A tyrosine flanked by leucines on a helix marks this site on the target, a glyoxalase/fosfomycin resistance/dioxygenase domain-containing protein from the Bacteroidota/Chlorobiota group. All structures and binding outcomes here were computed, not measured.

Target sequence: MNLPAEHQTVMPYLILKGASQFIDFTKNVFGASETHSKALREDGTIMHAEITLNGSTIMVTDETEDWSKQTANLFVYVLNADKTYLKALENGAVSLMGLSDQDYGRTCGVTDPFGNVWWITSVN

Starting minibinder: GDDDGDDEENRRTRLIIKRRVDANGKPFTPVILYKYHKKTDDVVRVLFVAQAYTQEELEAALAALQ

The predicted pose of the binder on its target:
């Protein structure tokens, strides 16, 4: 399969209120990077943008009257779930489920300021 | 994951209590206690988290730390 650079067969495509602030959140909390694939509407809202998280791409757009907000539950592996949980809380996320040790790793859940849920897990 | 290689002497505890505003514009006070590695500032383990929206919730969180 000959996909575009940094794209995968399945990618979340989020429709958010505040897509630009969502991008900043992912940079601060997860160390995400923006790709060069970015387009703005005439009013300055995001028509299309992309971030990458350690090789995985998430697409984002600002909601319009024709395309309502559509958020996600996202499972994300991180190096240190305790650290990422703290960073999320410091950047406006609200705790949904506190840190615990599970068979599949150390895990927690947060709701970000845009309505997405992040299930944050570290394995070691 | 465990970090059996860390020197206990290099670990410290930090308490954060700082009023913030959530995504809906509602003020709240997070109360967060965590252990960190003093040389790297790496988070070792989060020990306690509360998100107090009322004075009663804040007092309960502070009591839980004692």
């Amino acid at each position: 399969m000959n996909l575009p650079a940094e794209h995968q067969t399945v990618m979340p495509y989020l429709i958010l209120k505040g897509a630009s602030q969502f991008i900043d959140f992912t940079k601060n909390v997860f160390g995400a990077s923006e790709t060069h694939s970015k387009a703005l509407r005439e009013d300055g809202t995001i028509m299309h943008a992309e971030i990458t998280l350690n090789g995985s791409t998430i697409m984002v757009t600002d909601e319009t009257e024709d395309w309502s907000k559509q958020t996600a539950n996202l499972f994300v592996y991180v190096l240190n779930a305790d650290k990422t949980y703290l960073k999320a809380l410091e950047n406006g996320a609200v705790s949904l489920m506190g840190l615990s040790d599970q068979d599949y790793g150390r895990t927690c859940g947060v709701t970000d300021p845009f309505g997405n849920v992040w299930w944050i897990t570290s394995v070691n | 994951g465990d970090d059996d290689g860390d020197d206990e002497e290099n670990r410290r505890t930090r308490l954060i209590i700082k009023r913030r505003v959530d995504a809906n514009g509602k003020p709240f006070t997070p109360v967060i206690l965590y252990k960190y590695h003093k040389k790297t500032d790496d988070v070792v383990r989060v020990l306690f988290v509360a998100q107090a929206y009322t004075q009663e919730e804040l007092e309960a969180a502070l009591a839980a730390l004692q």

The binder began with its strands against the target's Tyr85, Leu86, Leu89 and their neighbors. Each trial mutated the working design, the best binder up to that point.

## Trial 1: Position 16

The first mutation was methionine in place of the binder's Ile16, a first-strand residue that grazed the target's Leu86 and Glu90. Here it kept predicted binding steady. Methionine packed against Glu90, but trading one hydrophobic side chain for another apparently added little, and it was not kept.

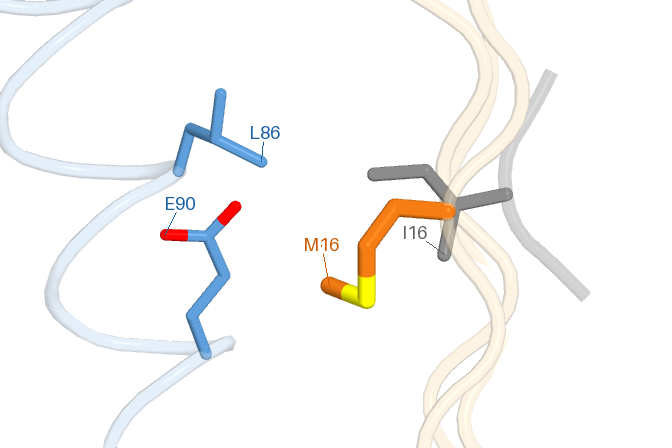
Methionine in place of Ile16 near Leu86 and Glu90, with the old side chain gray, the new one orange and target residues blue. Each close-up shows one of several predicted models, with close polar atoms joined by dashes; only those that persist from model to model count as bonds in the text.

## Trial 2: Position 23

Leucine went in place of Ala23, a binder loop residue resting on the target's Pro113. Swapped into the working design, it did not appreciably alter modelled binding. Leucine still met only Pro113, so its extra bulk seemed to find no further use. Alanine stayed.

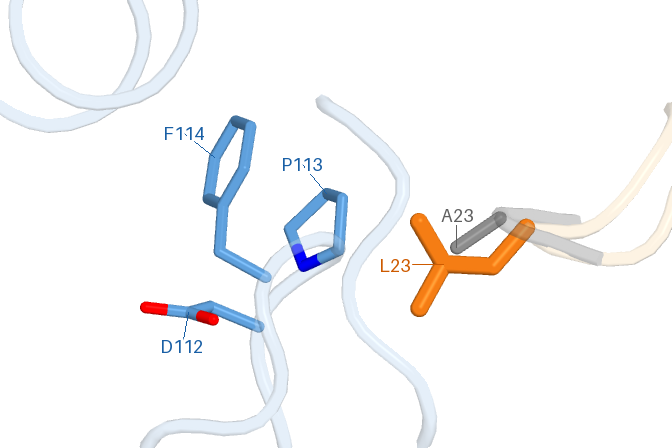
Leucine in place of Ala23, beside the target's Asp112, Pro113 and Phe114.

## Trial 3: Positions 1 and 46

This trial put arginine in place of Gly1, which had no lasting target contact, and tyrosine in place of Val46. That third-strand valine packed against the target's Asp82, Tyr85 and Leu99, and its backbone hydrogen-bonded to Asp82.

The pair appeared detrimental to predicted binding and was dropped. The model could not place the binder reliably. Tyrosine may have been too large for the valine's niche, though its effect was not isolated.

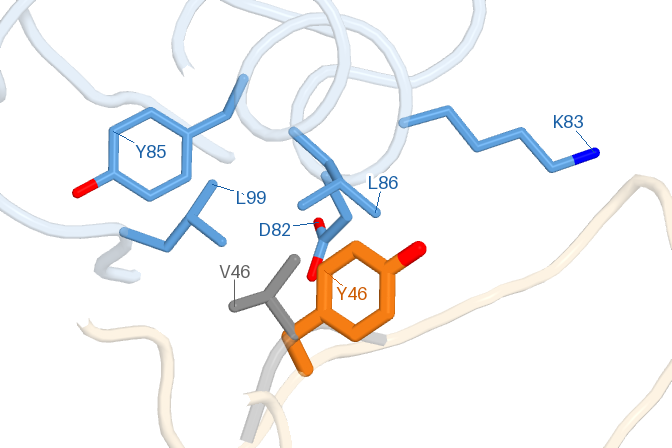
Tyrosine in place of Val46, with the target's Asp82, Lys83, Tyr85, Leu86 and Leu99.

## Trial 4: Positions 16 and 34

Asparagine in place of Ile16, at the fringe of the target's Leu86 and Glu90, came with methionine in place of Tyr34, whose ring lay on Leu86 from the second strand. The prediction: a worse binder, with an uncertain pose. Losing either a hydrophobic side chain or a flat ring could have loosened the cover over Leu86. Neither mutation was kept.

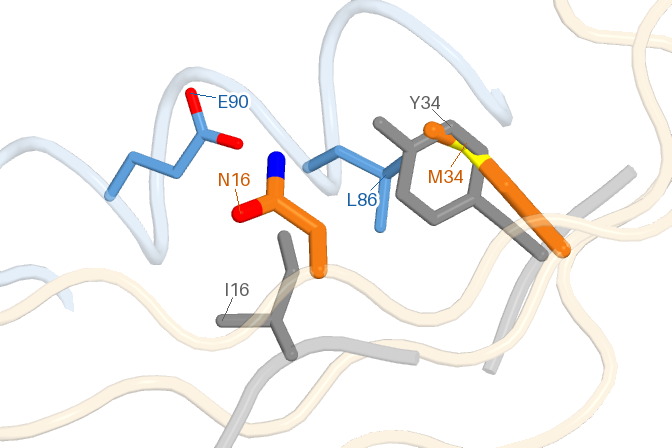
Methionine in place of Tyr34 and asparagine in place of Ile16, near the target's Leu86 and Glu90.

## Trial 5: Position 49

Next came asparagine in place of Val49, which packed from the third strand against the target's Tyr85 and Leu89. Relative to the working design, computed binding deteriorated, and no dependable pose emerged. A polar amide probably suited this nonpolar patch poorly, and asparagine also favors strands less than valine does. Valine remained.

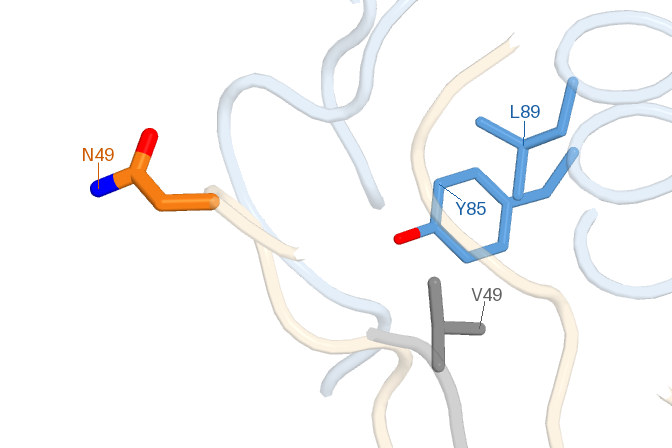
Asparagine in place of Val49 by the target's Tyr85 and Leu89, with the variant laid onto the earlier pose.

## Trial 6: Positions 32 and 51

Leucine went in place of Ile32, which sat on the target's Leu86 and Leu89, and tyrosine in place of Gln51, which lay against Val94 and Ser95 and hydrogen-bonded to the Ser95 backbone.

The model suggested that together they may render the binder less potent, and its placement became doubtful. Losing either isoleucine's strand-favoring beta branch or glutamine's amide could have been responsible. Both mutations were set aside.

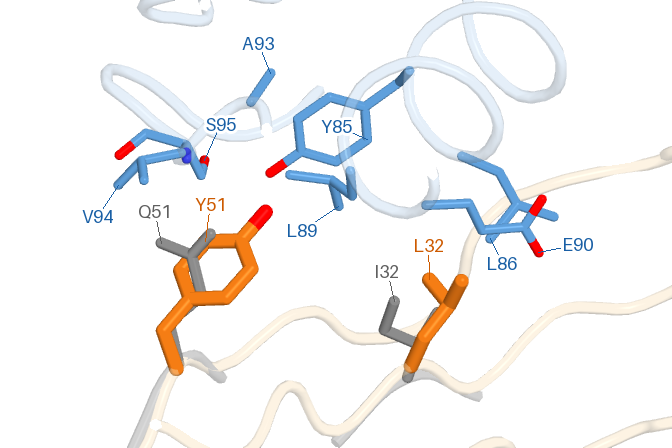
Tyrosine in place of Gln51 and leucine in place of Ile32, laid onto the earlier pose near the target's Leu86, Leu89, Val94 and Ser95.

## Trial 7: Position 20

Serine was tried in place of Arg20, a first-strand residue that leaned on the target's Glu90 and hydrogen-bonded to its backbone. Here the mutation left predicted binding about level. Serine made no lasting contact, while the binder's Gln51 gained a hydrogen bond to the target's Ala93 backbone. Either that compensated or arginine had contributed little. The working design was unchanged.

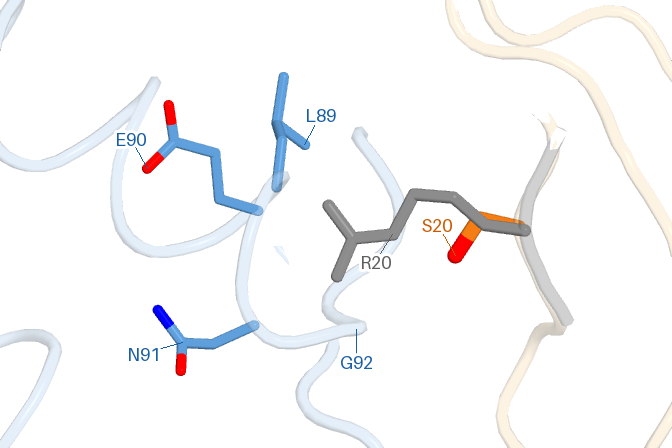
Serine in place of Arg20, facing the target's Leu89, Glu90, Asn91 and Gly92.

## Trial 8: Position 20

This time phenylalanine went in place of Arg20, the partner of the target's Glu90. Swapped in, it boosted modelled binding and became part of the working design.

The ring spread over Glu90, Asn91 and Gly92, where the target's helix ends. The binder's Ile16 also settled against Glu90 and its Phe28 against Val94, although Val43 lost a backbone hydrogen bond to the target's Asn80. Even polar residues offer backbone and methylene surfaces for packing, and a flat ring probably covered these better than a flexible arginine.

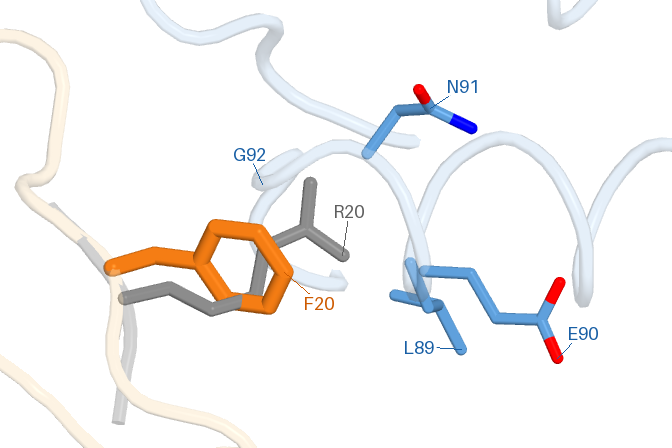
Phenylalanine in place of Arg20 by the target's Glu90, Asn91 and Gly92, with the old binder laid onto the new pose.

## Trial 9: Position 20

Tryptophan then went in place of Phe20, which covered the target's Glu90, Asn91 and Gly92. It appeared harmful to predicted binding, so phenylalanine stayed. Tryptophan touched the same residues and added a hydrogen bond to the Glu90 backbone, and the binder's Val43 regained its bond to Asn80. These contacts did not explain the decline.

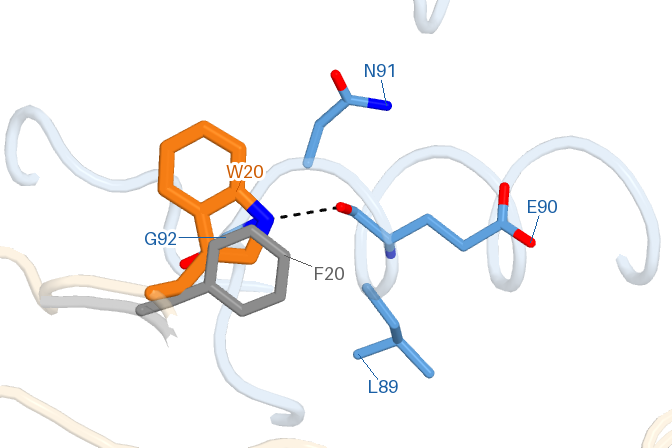
Tryptophan in place of Phe20, with the target's Leu89, Glu90, Asn91 and Gly92.

## Trial 10: Positions 22 and 46

Glutamate in place of Asp22, which brushed the target's Val94 and Pro113, accompanied alanine in place of Val46, which nestled against Asp82, Tyr85 and Leu99. The computed result: a far worse binder, lacking a trustworthy pose, and it was discarded. Alanine may have underfilled a space that tyrosine overfilled, but both were tested alongside another mutation.

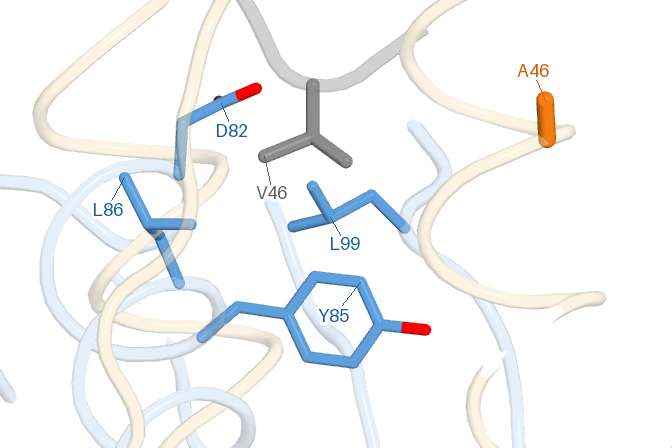
Alanine in place of Val46, laid onto the earlier pose among the target's Asp82, Tyr85, Leu86 and Leu99.

## Trial 11: Position 28

Tryptophan was put in place of Phe28, a second-strand residue lying on the target's Val94. Against the working design, predicted binding deteriorated sharply, and the mutation was rejected. The larger ring reached Ala93 as well as Val94, and the bond from the binder's Val43 to Asn80 returned. Its bulk may have strained the fit, but the contacts showed no clear cause.

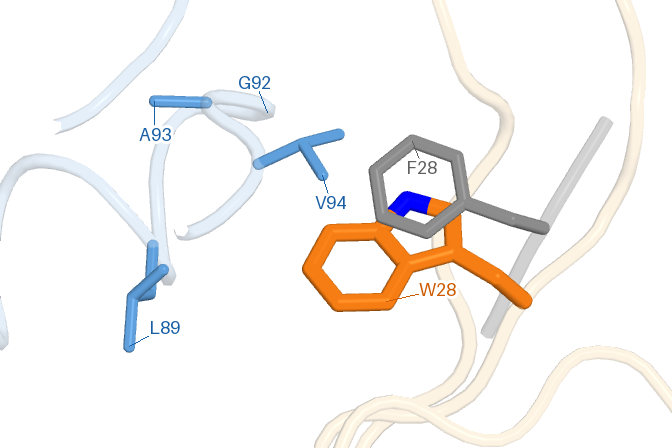
Tryptophan in place of Phe28, near the target's Leu89, Gly92, Ala93 and Val94.

## Trial 12: Positions 23 and 32

Valine went in place of both Ala23, by now only skimming the target's Lys69 and the stretch from Asp112 to Gly115, and Ile32, which rested on Leu86 and Leu89. The pair was expected to leave the binder about equally potent and was not adopted.

Val23 packed against Pro113 and Phe114, Val32 retained both leucines, and Val43 again bonded to the target's Asn80. A shorter beta-branched residue seemed adequate at 32, while added bulk at 23 again brought no evident gain.

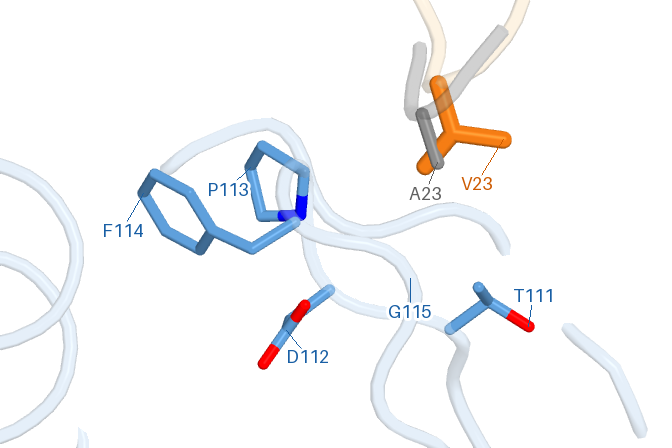
Valine in place of Ala23, alongside the target's Asp112, Pro113, Phe114 and Gly115.

## Trial 13: Positions 34 and 45

Phenylalanine went in place of Tyr34, on the target's Leu86, and glutamate in place of Arg45. That third-strand arginine had started out salt-bridged to the target's Asp101, but its notable neighbor now was the like-charged Arg106. Here the mutations held modelled binding roughly steady, and neither was retained.

Phe34 still packed on Leu86, suggesting the hydroxyl was dispensable. Glu45 only grazed Asp82, and the binder's Val46 lost its backbone hydrogen bond to that residue, perhaps offsetting any relief from repulsion.

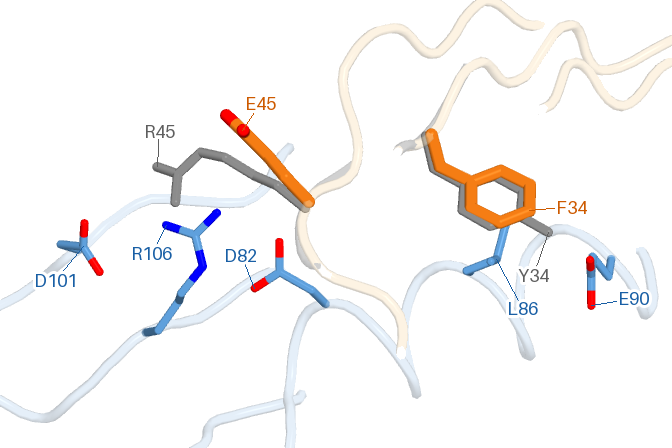
Phenylalanine in place of Tyr34 and glutamate in place of Arg45, with the target's Asp82, Leu86, Asp101 and Arg106.

## Trial 14: Positions 20 and 37

This trial combined glycine in place of Phe20, the ring over the target's Glu90 to Gly92, with asparagine in place of His37, which had no persistent target contact. Swapped into the working design, they severely impaired predicted binding, left the pose unresolved and were dropped. Serine had been tolerated at 20 in the starting design, so beyond the lost ring, glycine's flexibility or the mutation at 37 may have unsettled the strands.

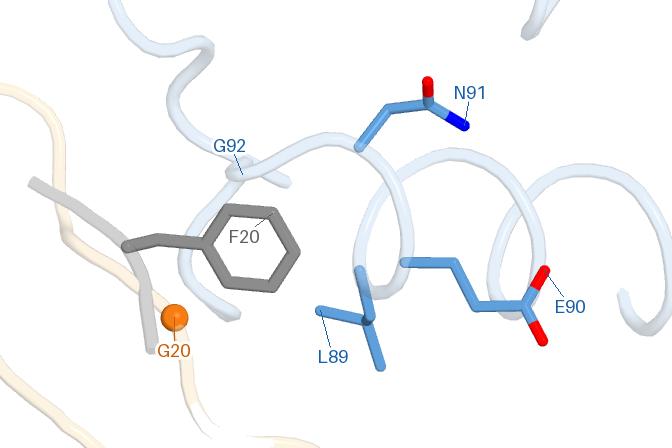
Glycine in place of Phe20, opposite the target's Leu89, Glu90, Asn91 and Gly92.

## Trial 15: Positions 2 and 30

Glycine went in place of Asp2, which made no steady contact, and asparagine in place of Pro30, a second-strand residue just touching the target's Leu89. The pair appeared strongly beneficial to computed binding, and both joined the working design.

Asn30 hydrogen-bonded to the backbone of the target's Leu89 and Ala93, while Gly2 stayed unengaged. Unlike proline, asparagine can donate hydrogen bonds, and backbone carbonyls near a helix end often lack partners. That offered a plausible explanation, though neither mutation was tested alone.

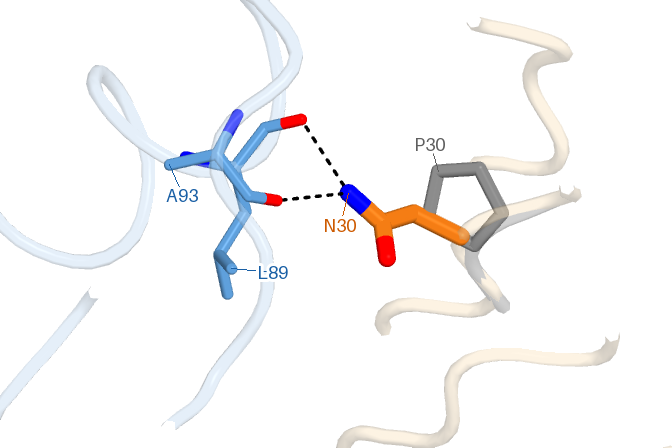
Asparagine in place of Pro30, next to the target's Leu89 and Ala93.

## Trial 16: Position 49

Arginine was placed at the site of Val49, which packed against the target's Tyr85 and Leu89. The prediction: a much worse binder, so valine stayed.

Arginine kept both contacts, reached Ser95 and hydrogen-bonded to Tyr85. However, the binder's Val46 lost its packing and hydrogen bond with Asp82, and Arg45 no longer sat near Arg106. The long, charged side chain probably displaced the strand. As with asparagine, the patch seemed to prefer something compact and nonpolar.

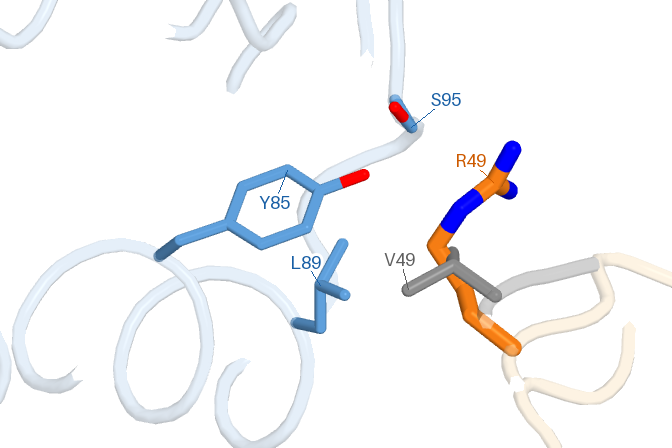
Arginine in place of Val49, with the target's Tyr85, Leu89 and Ser95.

## What the target wants

The best design came from trial 15, carrying glycine in place of Asp2, phenylalanine in place of Arg20 and asparagine in place of Pro30. Its interface was modelled with confidence, and it was predicted to bind far better than the start.

Final sequence: GGDDGDDEENRRTRLIIKRFVDANGKPFTNVILYKYHKKTDDVVRVLFVAQAYTQEELEAALAALQ

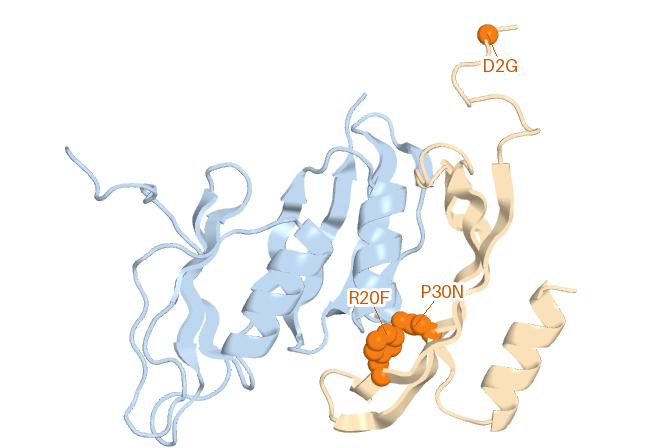
The final complex, with the target pale blue, the binder pale orange and side chains that differ from the start as orange spheres.

The predictions favored a compact hydrophobic center on the binder: Val46 against the target's Asp82, Tyr85 and Leu99, Val49 against Tyr85 and Leu89, isoleucine or valine at 32 over Leu86 and Leu89, and an aromatic ring at 34 on Leu86. Around it, they favored Phe20 across the helix end and Phe28 on Val94. The best design's hydrogen bonds went largely to the target's backbone, from Asn30 to Leu89 and Ala93, Lys18 to Glu90, and Gln51 to Ser95, while the backbone of Val46 bonded to Asp82.

The predictions argued against polar or charged residues at binder position 49, tryptophan at 20 or 28 and, less certainly, resizing Val46 or putting glycine at 20. Extra bulk at 23 offered little, and added contacts alone did not reliably signal better predicted binding.